User: The target is the bacterial toxin CcdB: MPQFAVHKNTNAATKAAVPFLLDVQSDLIAELGTRVVVPLYTATAMKGKTLRTLMPTFEIDDKQYVMVTPQLAGIAKRQLGAQVADLSAQRNEIIAALDLLITGI
The starting antibody Fv is: VH: QVQLKESGPGLVAPSQSLSITCTVSGFSLTRAGINWVRQPPEKGLEWLGMIGPFGTTEYNSALKSRLSITKDNSKSQVFLKMNSLQTDDTARYYCAMDPLFGIDDYWGQGTLVTVSA VL: NIMMTQSPSSLAVSAGEKVTMSCKSSQSLFDSDTGREDLAWYQQKPGQSPKLLIYWADYRLSGVPDRFTGSGSGTDFTLTINSVQTEDLAVYYCHQLRKGSTFGGGTKLEIK

Expert: The structures and the effect of every sequence change come from computational prediction, not from measurement.

User: Numbering each chain sequentially, with H: for heavy, L: for light and no prefix for the target, what does H:F101I + L:D38E do?

Expert: It is predicted to diminish binding sharply, and no reliable pose emerges. In the starting design, H:Phe101 in CDR-H3 rests on a hydrophobic patch of strand residues: Leu21, Val37, Pro39, Ala73 and Ile75. L:Asp38 in CDR-L1 lies against Ala12 and forms a salt bridge with Lys15. Isoleucine may cover the patch poorly, while glutamate may carry its charge too far. The start remains the current lead.

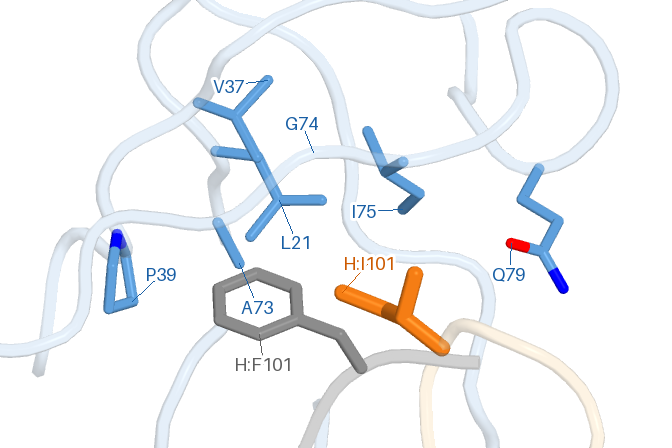
H:F101I laid onto the starting pose near Leu21, Val37, Pro39, Ala73 and Ile75, with the old side chain gray, the new one orange and target residues blue. The close-ups each come from a single predicted structure, whose polar contacts are dashed; the description keeps to bonds found in a majority of the models.

User: What about H:R31T + H:F101L?

Expert: Predicted affinity is much lower, with the binder's placement uncertain. H:Arg31 in CDR-H1 hydrogen bonds to the backbone of Pro70 and Leu72, which threonine is probably too short to reach. Leucine keeps H:101 hydrophobic but gives up the flat ring. Either swap could be responsible.

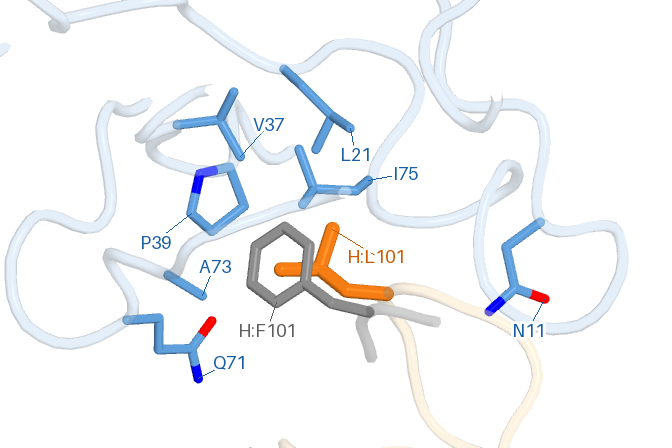
H:F101L overlaid on the starting pose beside Leu21, Val37, Pro39, Ala73 and Ile75.

User: How does L:D38A + L:Y55F fare?

Expert: It ranks far worse and yields no dependable complex. Alanine cannot keep L:Asp38's salt bridge to Lys15. Phenylalanine lacks the hydroxyl with which L:Tyr55, a framework residue, hydrogen bonds to Asn11 and the Ala12 backbone. Both swaps strip polar groups from the same stretch of the interface, which plausibly explains the result.

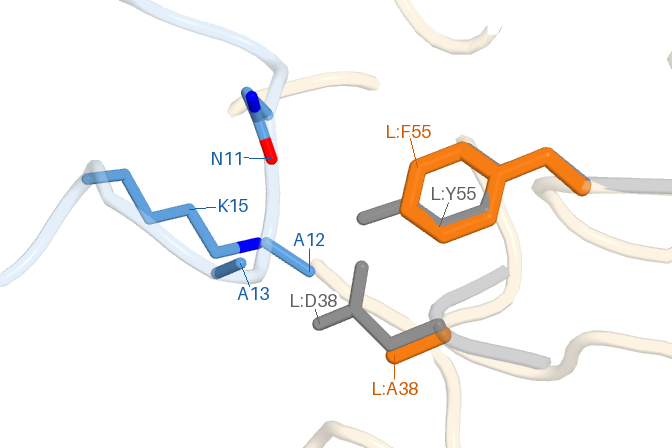
L:D38A and L:Y55F placed on the starting pose with Asn11, Ala12, Ala13 and Lys15.

User: And H:I103T + L:D33Q?

Expert: This is a large predicted loss, and the pose is unresolved. H:Ile103 in CDR-H3 only grazes Gln79, whereas L:Asp33 in CDR-L1 sits against Lys8 and forms a salt bridge with it. Neutral glutamine cannot supply that charge, making it the more obvious suspect, though threonine might also disturb CDR-H3.

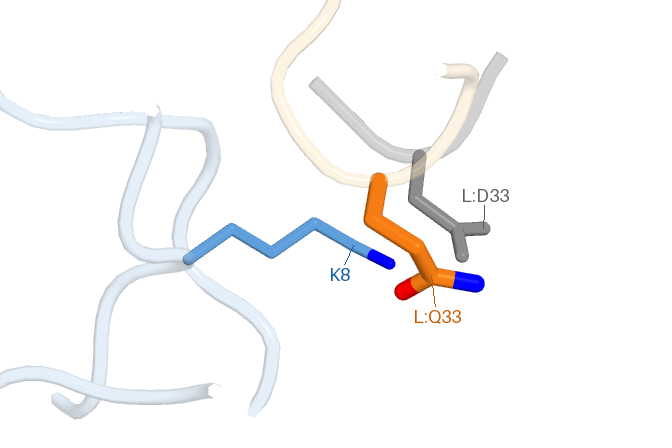
L:D33Q superimposed on the starting pose next to Lys8.

User: What happens with H:P99Q + L:T34L?

Expert: The variant ranks much worse. H:Gln99 in CDR-H3 keeps the proline's backbone hydrogen bond to Asn11, and L:Leu34 in CDR-L1 adds Lys8 to the threonine's contact with Thr10. H:Gly55 also gains a backbone hydrogen bond to Lys47. However, H:Arg31 loses its bond to Leu72, L:Arg36 stops packing against Thr10, and L:Trp56 leaves Gln79. Extra bulk or the loss of proline's rigidity may shift the fit, but the contacts do not clearly explain so large a drop.

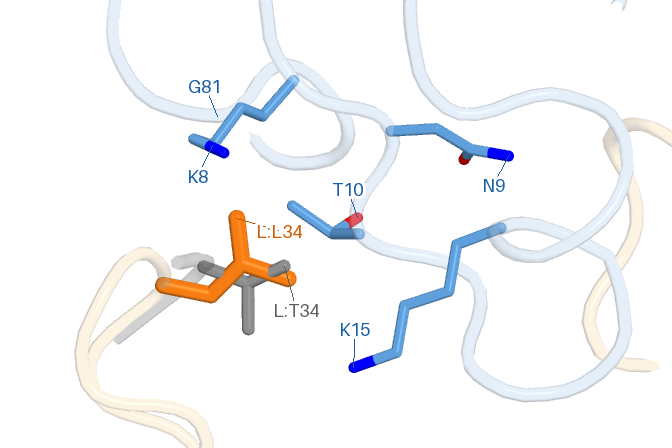
L:T34L with target residues Lys8, Asn9 and Thr10.

User: What does H:R31S + L:D31F give?

Expert: It gives far lower predicted affinity and no trustworthy pose. Serine lacks H:Arg31's reach toward the Pro70 and Leu72 backbone. In CDR-L1, phenylalanine replaces L:Asp31, another salt-bridge partner of Lys15, probably leaving that charge less well compensated.

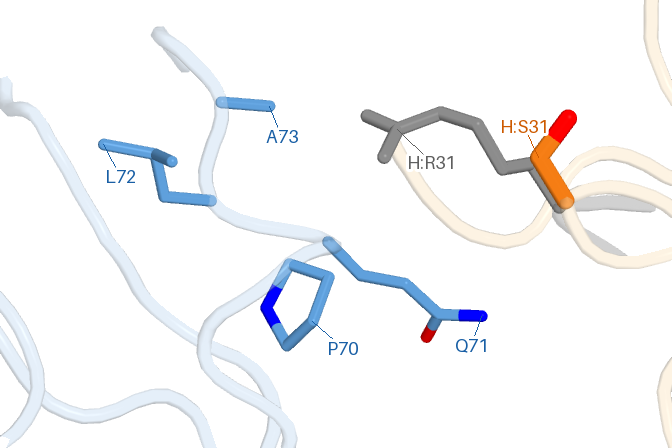
H:R31S set on the starting pose near Pro70, Gln71 and Leu72.

User: How about L:Y59T + L:L97E?

Expert: Binding is predicted to diminish greatly, and the complex cannot be modelled with confidence. L:Tyr59 in CDR-L2 lies against Arg78, and L:Leu97 in CDR-L3 against Ala12. Threonine offers arginine much less surface than a ring does, and glutamate brings a charge to a small nonpolar neighbour. Both are plausible costs.

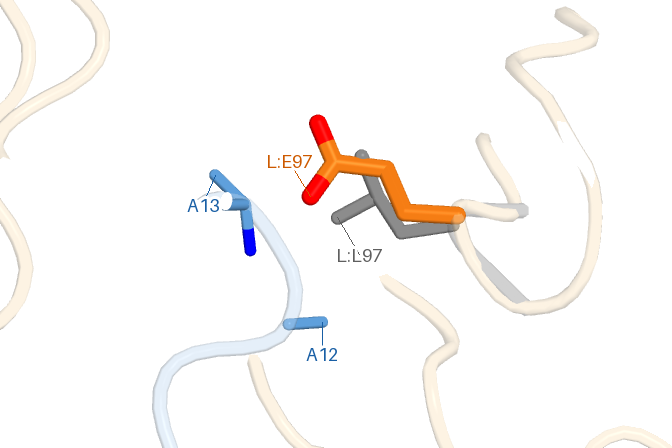
L:L97E laid onto the starting pose beside Ala12 and Ala13.

User: What is the effect of H:G33V + H:G102E?

Expert: The pair is predicted to boost binding and becomes the current lead. H:Gly33 in CDR-H1 has no consistent target contact, but valine reaches Thr14. In CDR-H3, H:Glu102 loses the glycine's backbone hydrogen bond to Asn11 and only brushes Asn11 and Gln79.

The surroundings adjust as well. H:Phe101 trades Leu21 for Gln71, H:Ile103 settles against Gln79, and L:Trp56 meets Arg78, while H:Arg31 loses its Leu72 bond and H:Leu100 leaves Gln71. Valine filling spare room is a reasonable explanation, but neither swap is tested alone.

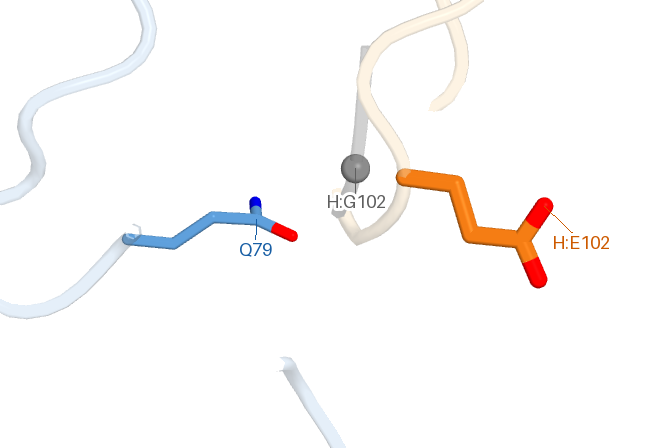
H:G102E shown with the target's Gln79.

User: On that lead, what does H:I103H + L:D38W do?

Expert: It ranks far below the lead, with no settled pose. Histidine replaces the isoleucine now packed against Gln79. Tryptophan removes L:Asp38's charge partnership with Lys15 and may crowd Ala12. Glutamate, alanine and tryptophan at L:38 all accompany large predicted losses, suggesting that both short length and negative charge matter, although each comes with a second swap.

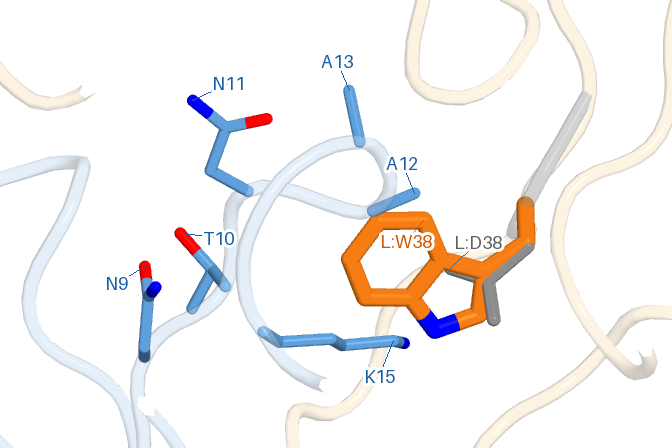
L:D38W overlaid on the lead's pose near Asn11, Ala12, Ala13 and Lys15.

User: And H:T56V + H:F101H?

Expert: Predicted affinity is lower, so the lead stays. In CDR-H2, valine packs against Ala45 and Lys47, which H:Thr56 only skims. H:His101 keeps the phenylalanine's contacts with Pro39, Ala73 and Ile75, and hydrogen bonds to the Gln71 backbone in place of packing on that residue. H:Phe54 exchanges Gln71 for Lys49, and H:Glu102 gains a backbone bond to Asn11. Despite these additions, a smaller, more polar ring may suit the hydrophobic patch less well; valine's share is unknown.

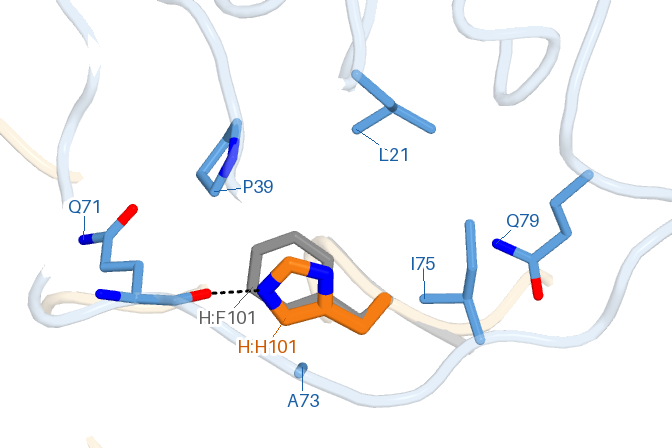
H:F101H among Pro39, Gln71, Ala73 and Ile75.

User: How does H:F101Y + H:I103M compare?

Expert: It is a predicted gain, and this variant takes over as the current lead. H:Tyr101 gives up Pro39 but stays on Ala73 and Ile75, hydrogen bonding to the Gln71 backbone and, through its own backbone, to Gln79. H:Met103 packs against Asn11, where isoleucine meets Gln79. H:Glu102 gains the backbone bond to Asn11, and L:Leu97 reaches Ala13.

Histidine also bonds to Gln71, so that bond alone seems insufficient. Tyrosine may work by combining it with a large aromatic face, though methionine could share the credit.

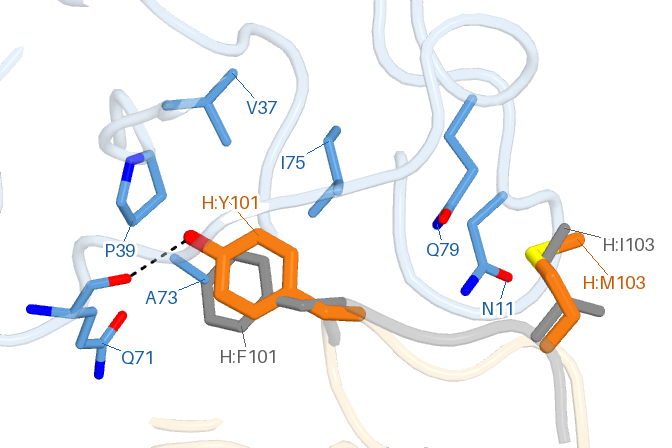
H:F101Y and H:I103M with Asn11, Gln71, Ala73, Ile75 and Gln79.

User: What comes of H:G55E + L:Y59K?

Expert: It ranks worse than the lead. In CDR-H2, H:Glu55 forms a salt bridge with Lys49, replacing the glycine's backbone hydrogen bond to Lys47. L:Tyr59 both packs against and hydrogen bonds to Arg78, whereas lysine makes no lasting contact, perhaps because the like charges repel. H:Tyr101 also loses its bond to Gln79. The new salt bridge apparently does not cover these costs.

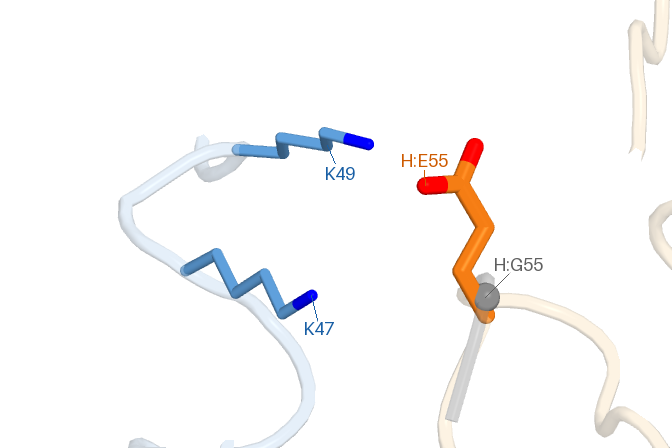
H:G55E beside the target's Lys47 and Lys49.

User: What about H:V33T + L:D33S?

Expert: A steep loss is predicted, and the binding position becomes unclear. Threonine resembles H:Val33 in shape but presents a hydroxyl where valine offers a methyl group near Thr14. Serine cannot maintain L:Asp33's salt bridge with Lys8. The missing charge may matter more, though the two effects cannot be separated.

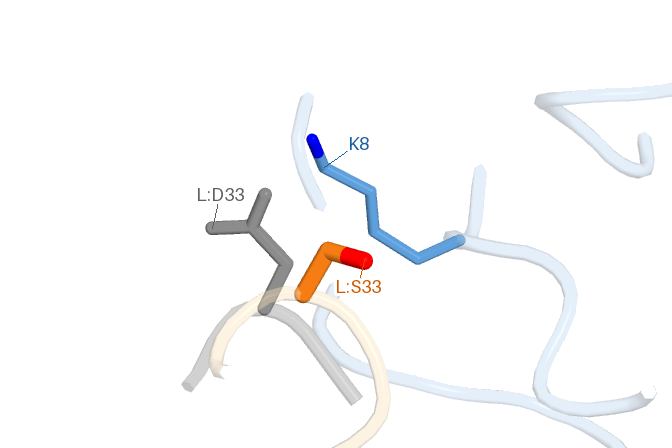
L:D33S placed on the lead's pose next to Lys8.

User: How does L:D33V + L:W56S turn out?

Expert: Predicted affinity falls a long way, without a credible pose. Valine again removes the charge facing Lys8. L:Trp56 in CDR-L2 packs against Thr10 and Arg78 and hydrogen bonds to the Thr10 backbone, a span that serine is unlikely to cover. Every neutral replacement tried for L:Asp33 appears in a much poorer variant, consistent with a need for the salt bridge.

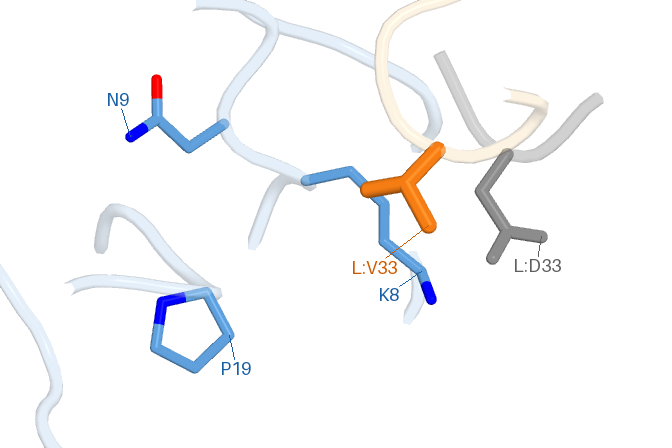
L:D33V superimposed on the lead's pose near Lys8, Asn9 and Pro19.

User: And H:T30P + L:D31T?

Expert: It is predicted to diminish binding severely, leaving the pose in doubt. H:Thr30 in CDR-H1 bonds to Gln71 through its backbone, whose geometry proline could distort. Threonine at L:31 removes a salt bridge to Lys15, as phenylalanine does. Either change could account for the outcome.

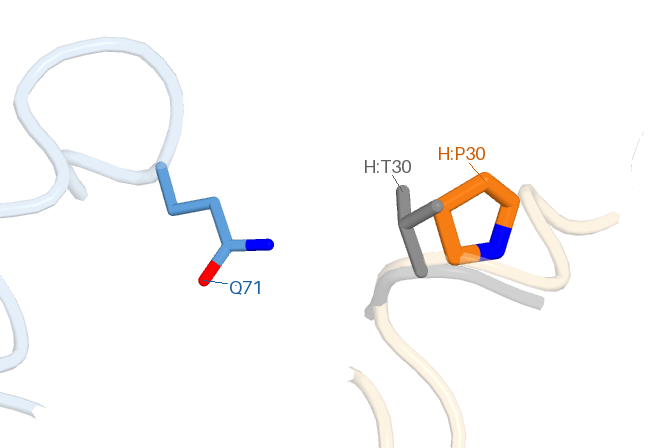
H:T30P set on the lead's pose beside Gln71.

User: Which design is best overall?

Expert: The design carrying H:G33V + H:F101Y + H:G102E + H:I103M, with its light chain unchanged, ranks far better than the start and has a confidently predicted interface.

Its sequence is: VH: QVQLKESGPGLVAPSQSLSITCTVSGFSLTRAVINWVRQPPEKGLEWLGMIGPFGTTEYNSALKSRLSITKDNSKSQVFLKMNSLQTDDTARYYCAMDPLYEMDDYWGQGTLVTVSA VL: NIMMTQSPSSLAVSAGEKVTMSCKSSQSLFDSDTGREDLAWYQQKPGQSPKLLIYWADYRLSGVPDRFTGSGSGTDFTLTINSVQTEDLAVYYCHQLRKGSTFGGGTKLEIK

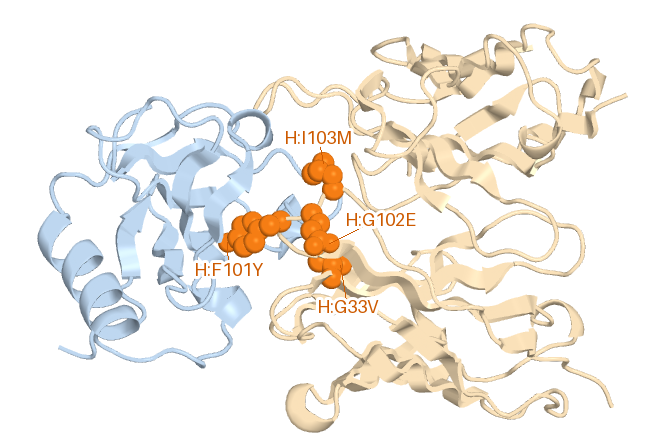
The whole final complex, with the target pale blue, the binder pale orange and the side chains that differ from the start as orange spheres.

User: What does this target want from a binder?

Expert: The predictions favor a large aromatic residue at H:101 over Ala73 and Ile75, ideally tyrosine, which also bonds to the Gln71 backbone. They favor valine at H:33 against Thr14, with H:Glu102 and H:Met103 beside Asn11. H:Thr30 and the long, polar H:Arg31 hold the loop containing Pro70 and Gln71.

On the light chain, they favor keeping aspartates at L:31 and L:38 for Lys15 and at L:33 for Lys8. The aromatic L:Trp56 and L:Tyr59 suit the surface around Thr10 and Arg78, and the nonpolar L:Leu97 suits Ala12 and Ala13.

They argue against neutralizing those aspartates, enlarging L:38, using an aliphatic residue or histidine at H:101, shortening H:Arg31, or placing a positive charge opposite Arg78. Because all the swaps come in pairs, each single-position preference remains an inference.